User: What is the target here?

Advisor: It is a GIY-YIG domain-containing protein from the bacterial candidate phyla, possibly just one domain of the full protein.

User: The target sequence is MKALIYILQFKKSGRFYVGSTTNLERRIRQHKRKHTATTNRFGDFDVVFTQEIESLERARWAEMKIKSWKRRDFIEKIIKDDKISFLEE

The starting binder is this nanobody: QVQLVESGGGLVQAGGSLRLSCAASGSNFKKHYAGWYRQAPGKQRELVAAILPSGVALYADSVKGRFTISRDNAKNTVYLQMNSLKPGDTAVYYCNLRRYLGPSVEEYWGQGTQVTVSS

Folding the sequences together gives this model.
């Protein structure tokens, strides 16, 4: 079953959230509900990156690797490049 | 610099359809988040639909099932097919492109095209 890695950027704080899912539309609605208290736009975040991954297991592995970096600039590079380079090796 | 040219707006009866187009001049269109926003008189500008470089589309609840966003990267064009139009869809519709470059964001807006839905 194919999956996606995605990155959100919260508009106010600028912070990134990295996630993986098999259904992005449903997952985005869940994120909107968590952040809905005072605004009713497409939530308080943008979806700034997506990449299709062959399986959920591989997507979750990649998600964990990206989160372990704890480096904003590495996430920014993924977004600028529009790809996760270590997945192409 | 990217320039955006919108077309396809106009007057239509309720229940009718329109197709908006936004042609972009410039490089890297395929890497841009593309979207349509609208603003009715006295209201704040709101996002209607967005389409990511991956082709994933997101919609405002008020238009889901009636509107379809699409992109043609070969023609540097984003489209909004609007079906089952209602008077409440009356607004100026704006094309928007965004590209995230890490710490900075490139953002471009069209001049807007009027959509008027009569009862």
């Amino acid at each position: 079953m194919k999956a996606l890695i995605y990155i959100l950027q919260f508009k106010k704080s600028g912070r990134f959230y990295v996630g993986s899912t098999t259904n992005l539309e449903r997952r985005i609605r869940q994120h909107k509900r968590k952040h809905t208290a005072t605004t009713n736009r497409f939530g308080d975040f943008d979806v700034v990156f997506t990449q299709e991954i062959e399986s959920l297991e591989r997507a979750r592995w990649a998600e964990m690797k990206i989160k372990s970096w704890k480096r904003r600039d590495f996430i920014e590079k993924i977004i600028k490049d529009d790809k996760i380079s270590f997945l192409e090796e | 610099q990217v320039q955006l040219v919108e077309s396809g707006g106009g007057l239509v009866q309720a229940g009718g359809s329109l197709r908006l187009s936004c042609a972009a001049s410039g490089s890297n269109f395929k890497k841009h988040y593309a979207g349509w926003y609208r603003q009715a008189p006295g209201k704040q500008r709101e996002l209607v639909a967005a389409i990511l470089p991956s082709g994933v589309a997101l919609y405002a609840d008020s238009v889901k099932g009636r509107f379809t966003i699409s992109r043609d990267n070969a023609k540097n064009t984003v489209y909004l097919q609007m079906n089952s139009l209602k008077p409440g869809d009356t607004a100026v519709y704006y094309c928007n492109l965004r590209r995230y470059l890490g710490p900075s964001v490139e953002e471009y807006w069209g001049q807007g095209t009027q959509v008027t839905v009569s009862s």

Which site are we looking at?

Advisor: It spans target strands, including L4 and D46 to T50, and helices bearing L24 to K32 and E76 to K80. Numbering runs sequentially along each chain, not by an antibody scheme. All structures and effects on binding are computed from modelled interfaces, not measured. Each design is compared with the reference, the best so far, initially the starting nanobody, which has no reliable placement on the target.

User: What happens with A34P, A57G and E107D, one in each CDR?

Advisor: Predicted binding is weaker. Neither this design nor the start docks convincingly, so there are no contacts to explain the drop. The start remains the reference.

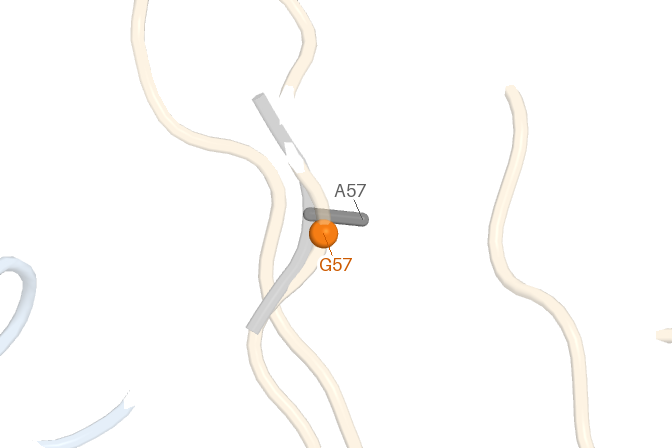
A57G with the old binder laid onto the new pose and no target residue near enough to draw; close-ups show old side chains gray, new ones orange and target residues blue. Dashes in these pictures mark polar contacts in a single prediction; the text counts only contacts that most of the models share.

User: What about L52K and Y59S in CDR2, with P103R in CDR3?

Advisor: These are expected to reduce affinity and are dropped. The nanobody still lacks a dependable position, and no single mutation can be blamed.

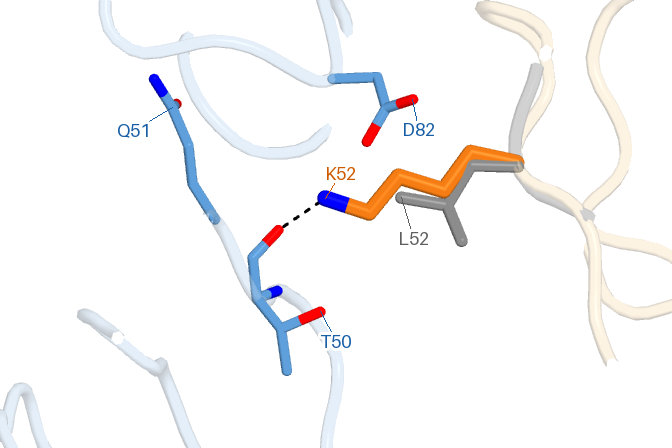
L52K with target T50, Q51 and D82, the old binder laid onto the new pose.

User: And K30S in CDR1?

Advisor: Predicted binding is essentially unchanged. Removing this positive charge leaves the docking just as uncertain, so K30 stays.

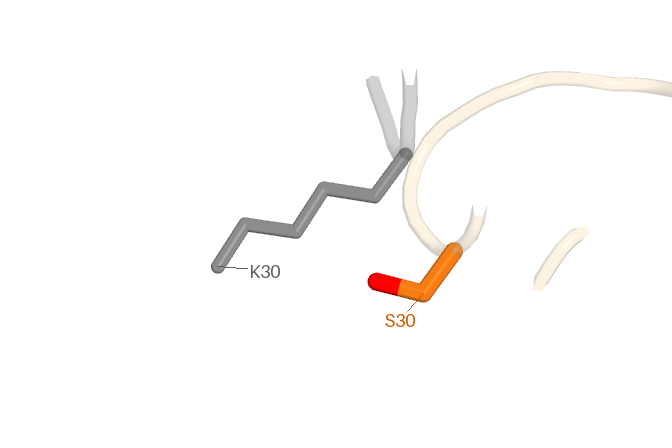
K30S, with no target residue near enough to draw.

User: How about H32Y in CDR1, S54V in CDR2 and S104T in CDR3?

Advisor: Predicted binding is far stronger, and this design becomes the reference. The nanobody now adopts a well-defined pose. Its V54 lightly brushes target L4 and T50, while Y32 and T104 make no consistent contact. Valine may suit that partly nonpolar strand surface better than serine, but this design cannot separate the three mutations.

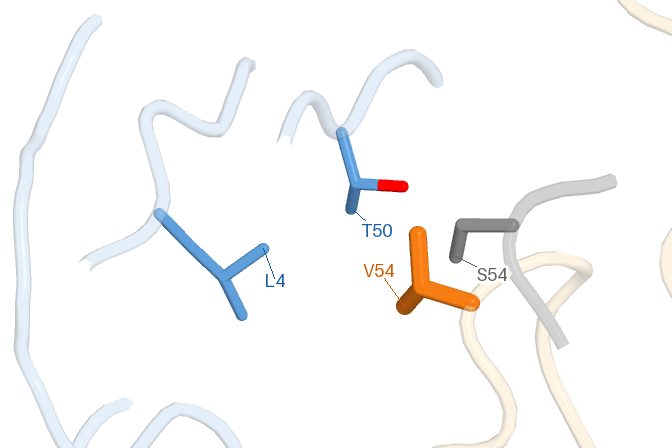
S54V with target L4 and T50.

User: What does N28D in CDR1 do?

Advisor: Predicted affinity is about the same. Neither asparagine nor aspartate steadily engages the target here, so the added charge has no evident partner. The reference keeps N28.

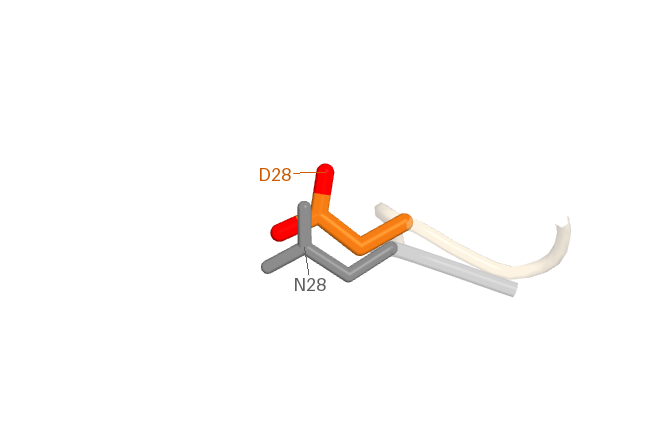
N28D, with no target residue near enough to draw.

User: What comes of K31T, L52Y and G102H, spread over the three loops?

Advisor: Predicted binding is reduced, so they are discarded. Binder T31 grazes target D82, as the lysine did. Y52 keeps the leucine's contact with target V47 and adds L24. Where G102 only skimmed target E76, I79 and K80, histidine rests against E76 and I79 and hydrogen-bonds to E76.

Elsewhere, binder V54 settles against target L4, but binder P103 loses its contact with E76. That loss may matter, though the contacts do not clearly explain the result. Added contacts need not make a better design.

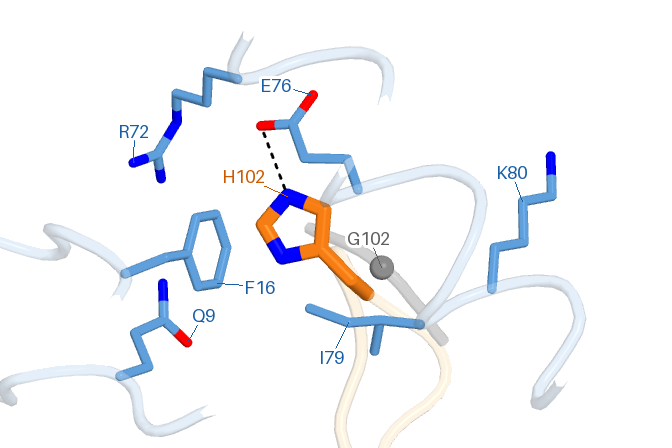
G102H with nearby target residues, including E76, I79 and K80.

User: And Y33M in CDR1, with R98H and L101W in CDR3?

Advisor: Predicted affinity is much lower, and the pose becomes unreliable. In the reference, binder Y33 lies against target V47 and hydrogen-bonds to the F49 backbone, R98 forms a salt bridge with target D46, and L101 grazes I79 and K80. Methionine lacks tyrosine's ring and hydroxyl, histidine is shorter than arginine and mostly neutral, and tryptophan adds bulk. Any of these could contribute, and none is kept.

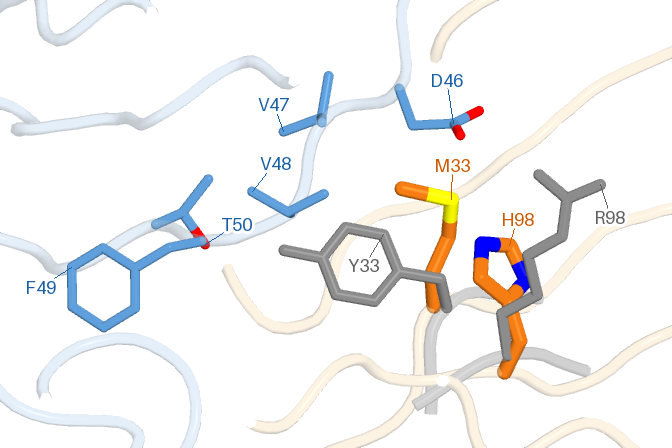
Y33M and R98H with target D46 to T50.

User: What if only V54S is made, restoring the starting residue in CDR2?

Advisor: Predicted binding is much weaker. Binder V54 makes only slight contact with target L4 and T50, yet with serine the defined pose disappears. This isolates one of the three earlier gains: Y32 and T104 are not enough without the valine, which stays. Its branched, nonpolar side chain may help seat CDR2 or hold the loop's shape.

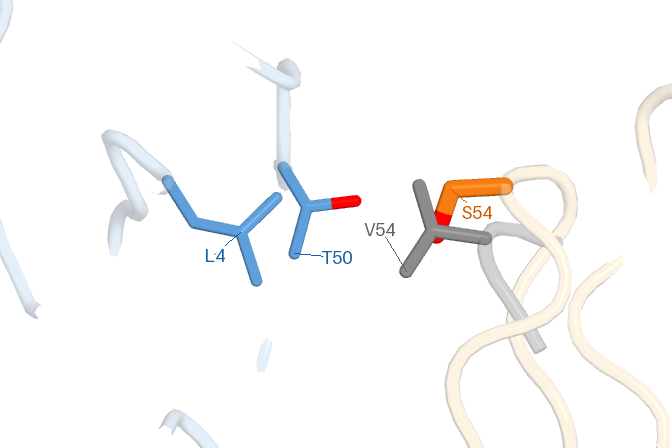
V54S with target L4 and T50.

User: What about V54H, L58N and Y59N, all in CDR2?

Advisor: Together they are predicted to diminish binding greatly, and are left behind. The reference has L58 against target E25 and I28, Y59 brushing E25, and V54 near L4 and T50. The variant has no trustworthy placement. Losing nonpolar surface along this loop is a plausible cause, though the individual effects are unknown.

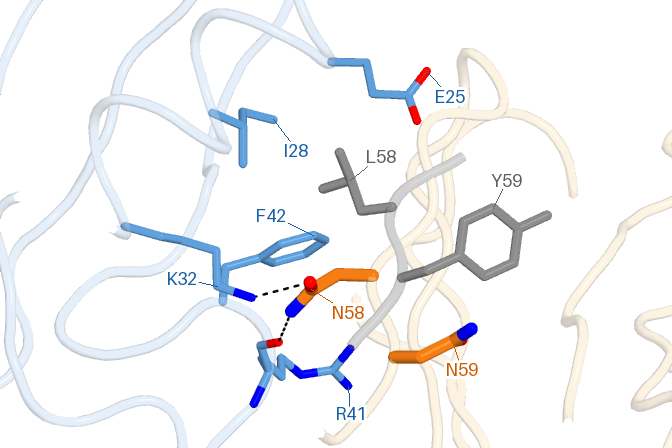
L58N and Y59N with nearby target residues, including E25, I28 and K32.

User: How does Y100L in CDR3 fare?

Advisor: Predicted affinity falls sharply. Binder Y100 lies against target D46 and V48, and with leucine the nanobody no longer docks convincingly. Hydrophobicity alone seems insufficient here; the broad ring, its hydroxyl or both may be needed. Tyrosine stays.

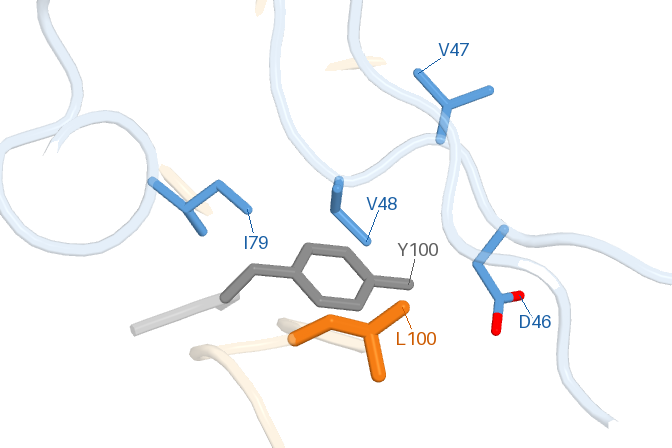
Y100L with target D46, V47, V48 and I79.

User: And P103R by itself, in CDR3?

Advisor: This is predicted to boost binding, and the design becomes the reference. Binder P103 rested against target E76; arginine keeps that contact and adds a salt bridge to it, which probably explains the gain. The same mutation appeared in an earlier design with weaker predicted binding, but with different companions and no settled pose.

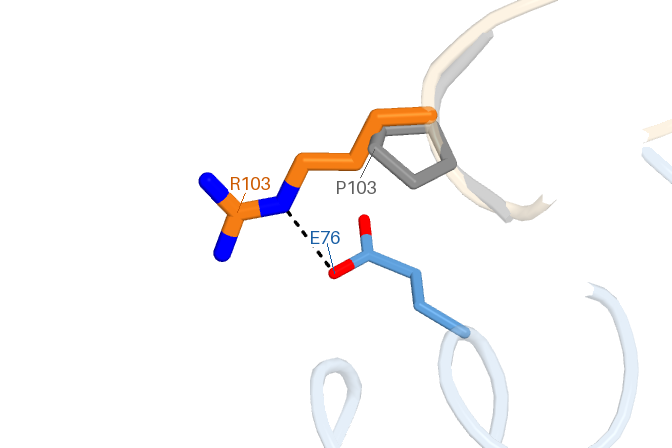
P103R with target E76.

User: What does V56M in CDR2 do?

Advisor: Predicted binding is weaker, so V56 stays. The valine contacts target L24. Methionine reaches both L24 and E25, but binder L58 loses its own contact with E25. The longer side chain may simply be displacing a useful neighbour.

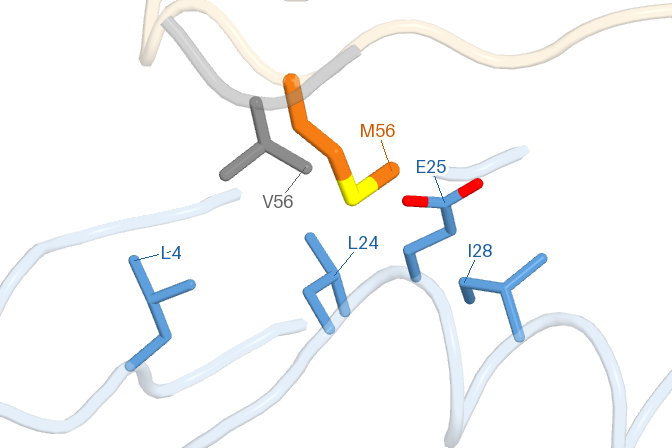
V56M with target L4, L24, E25 and I28.

User: What about Y33V, V54L and Y100G, one per loop?

Advisor: Predicted binding is greatly reduced, with no reliable pose, and the reference stands. There, binder Y33 covers target V47 and V48 and hydrogen-bonds to the F49 backbone, V54 sits against L4 and T50, and Y100 against D46 and V48. Removing both rings probably strips much of the strand contact, so this says little about leucine at 54.

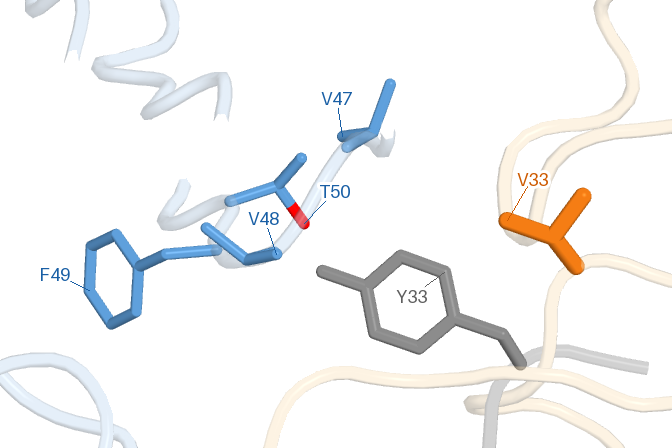
Y33V with target V47 to T50.

User: And G102K in CDR3?

Advisor: It is expected to reduce affinity severely. Binder G102 only skims target E76, I79 and K80, and with lysine the docking becomes uncertain. Lysine might have paired with E76, but target K80 and binder R103 are also nearby and positive. Limited room or a need for glycine's flexibility would also fit the earlier design containing histidine here. Glycine stays.

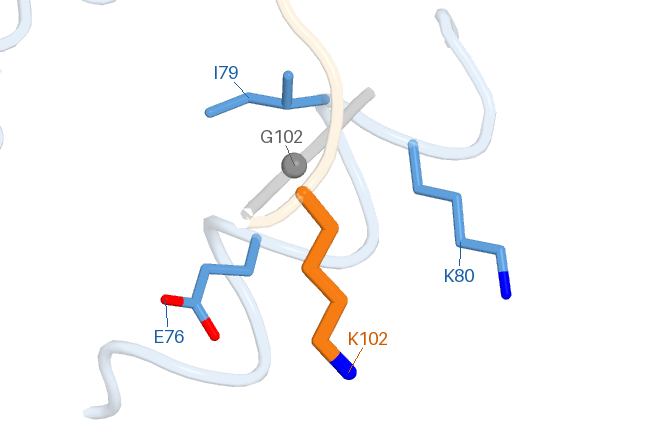
G102K with target E76, I79 and K80.

User: How about L58Y in CDR2, with R98L and Y100H in CDR3?

Advisor: Predicted affinity is far lower, and the nanobody loses its defined placement. In this reference, binder L58 contacts target E25, R98 only grazes D46, and Y100 lies on D46 and V48. The mutations enlarge the first, remove the charge of the second and shrink the ring of the third. Their effects cannot be separated, and none carries forward.

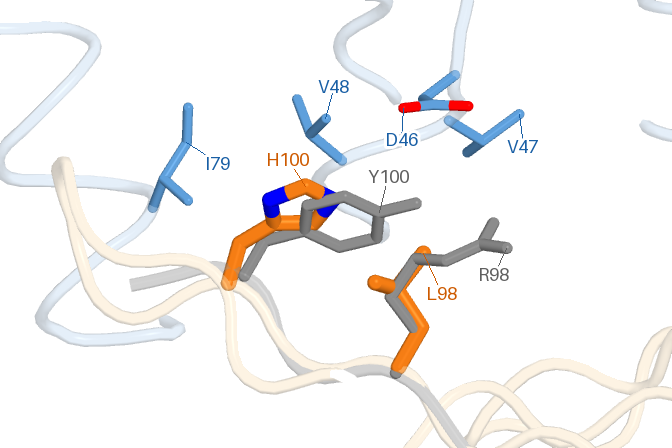
Y100H and R98L with target D46, V47, V48 and I79, the variant laid onto the earlier design's pose.

User: What happens with R98Y, Y100F and G102L, all in CDR3?

Advisor: Predicted binding is far weaker, so these are dropped, and no dependable pose remains. Phenylalanine retains a ring that could lie on target D46 and V48. However, the design also removes the positive charge near D46 and puts bulk where glycine skimmed E76, I79 and K80. It therefore does not show whether the hydroxyl of binder Y100 matters.

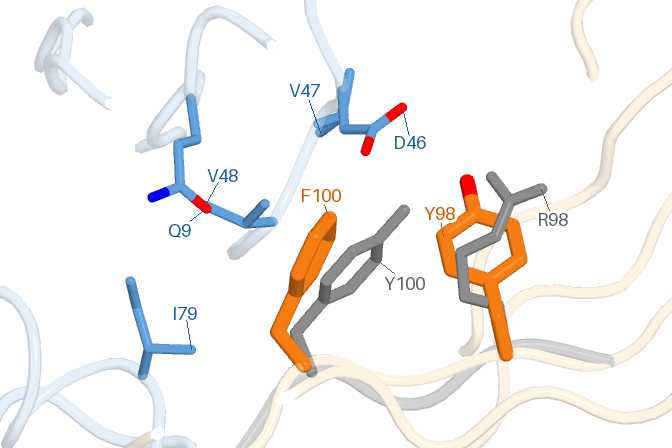
Y100F and R98Y with target Q9, D46, V47, V48 and I79, the variant laid onto the earlier design's pose.

User: What does Y100L do now that the reference carries R103?

Advisor: Again it is predicted to diminish binding greatly. Replacing the tyrosine that rests on target D46 and V48 leaves the placement uncertain. The binder's R103 apparently cannot compensate, and Y100 stays.

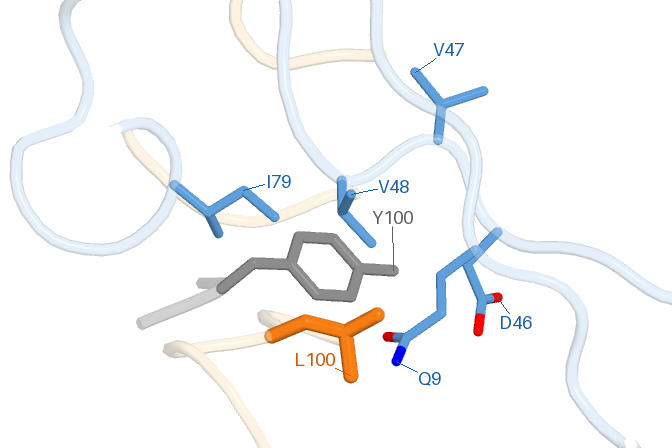
Y100L with target Q9, D46, V47, V48 and I79.

User: And L52V and A57G in CDR2, with V105T in CDR3?

Advisor: Predicted binding is improved, making this the reference. Binder L52 contacted target V47, whereas V52 sits against L24 and T50. Position 57 still just brushes target E25, and 105 has no steady contact before or after. Binder Y33 also gains a hydrogen bond to the target T50 backbone. The smaller CDR2 residues may let the nanobody settle closer, but no mutation can take sole credit.

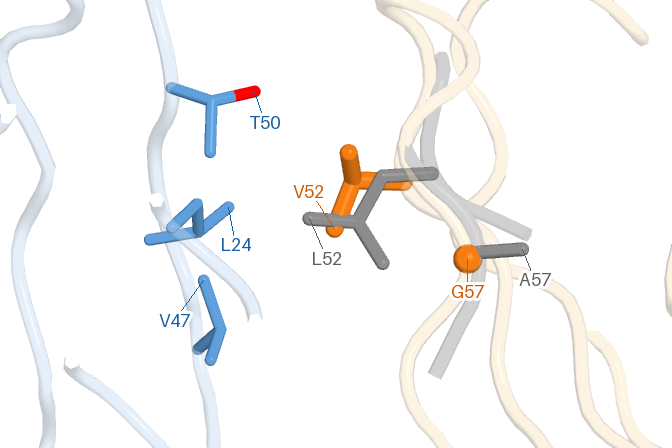
L52V and A57G with target L24, V47 and T50.

User: What about V52Q and V54N in CDR2, with Y100I in CDR3?

Advisor: Predicted affinity is much lower, and the pose is no longer reliable. In the reference, binder V52 contacts target L24 and T50, V54 now rests against target E52, and Y100 covers D46 and V48. Making both valines polar while removing the ring echoes the losses with V54S and Y100L, though the blame cannot be divided. The reference stands.

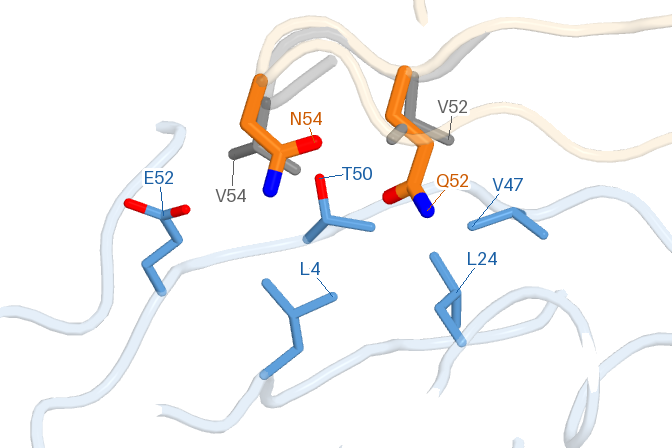
V52Q and V54N with target L4, L24, V47, T50 and E52, the variant laid onto the earlier design's pose.

User: Which design is best overall?

Advisor: The one carrying H32Y, L52V, S54V, A57G, P103R, S104T and V105T. Its interface is confidently modelled, and its predicted binding is far stronger than the start's.

Its sequence is QVQLVESGGGLVQAGGSLRLSCAASGSNFKKYYAGWYRQAPGKQRELVAAIVPVGVGLYADSVKGRFTISRDNAKNTVYLQMNSLKPGDTAVYYCNLRRYLGRTTEEYWGQGTQVTVSS

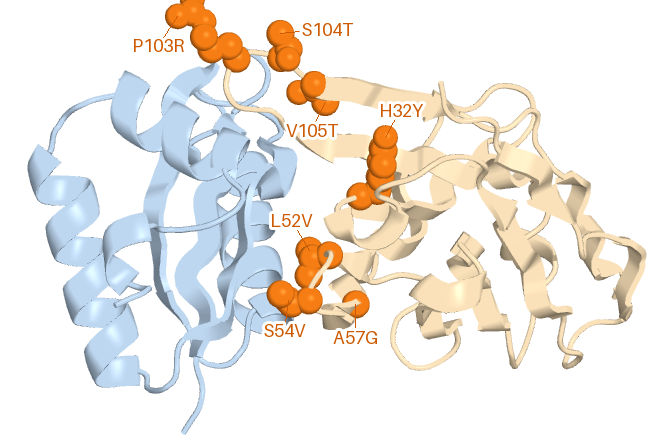
The whole final complex, target pale blue and binder pale orange, with side chains that differ from the start as orange spheres.

User: So what does this target want from a binder?

Advisor: The predictions favor tyrosines on the target strand from D46 to T50. Binder Y100 covers D46 and V48, while Y33 lies on V47 and V48 and hydrogen-bonds to the F49 and T50 backbone. In CDR2 they favor modestly sized nonpolar side chains: V52 against target L24 and T50, V54 against E52, V56 against L24, and L58 against L24, E25 and I28.

Complementary charges surround these contacts. Binder K31 pairs with target D82, R98 with D46, and framework D61 and K64 with R29 and E25 respectively, although K64 also sits near the like-charged R29. The binder's Y59 backbone hydrogen-bonds to R29 too. Arginine is favored at 103 beside target E76, though the final model shows packing there without the earlier salt bridge.

Single mutations give the clearest support for binder V54, V56, Y100, G102 and R103; the rest is inferred from contacts or combined changes. The predictions argue against serine at 54, methionine at 56, leucine at 100, and lysine, or probably any bulky side chain, at 102.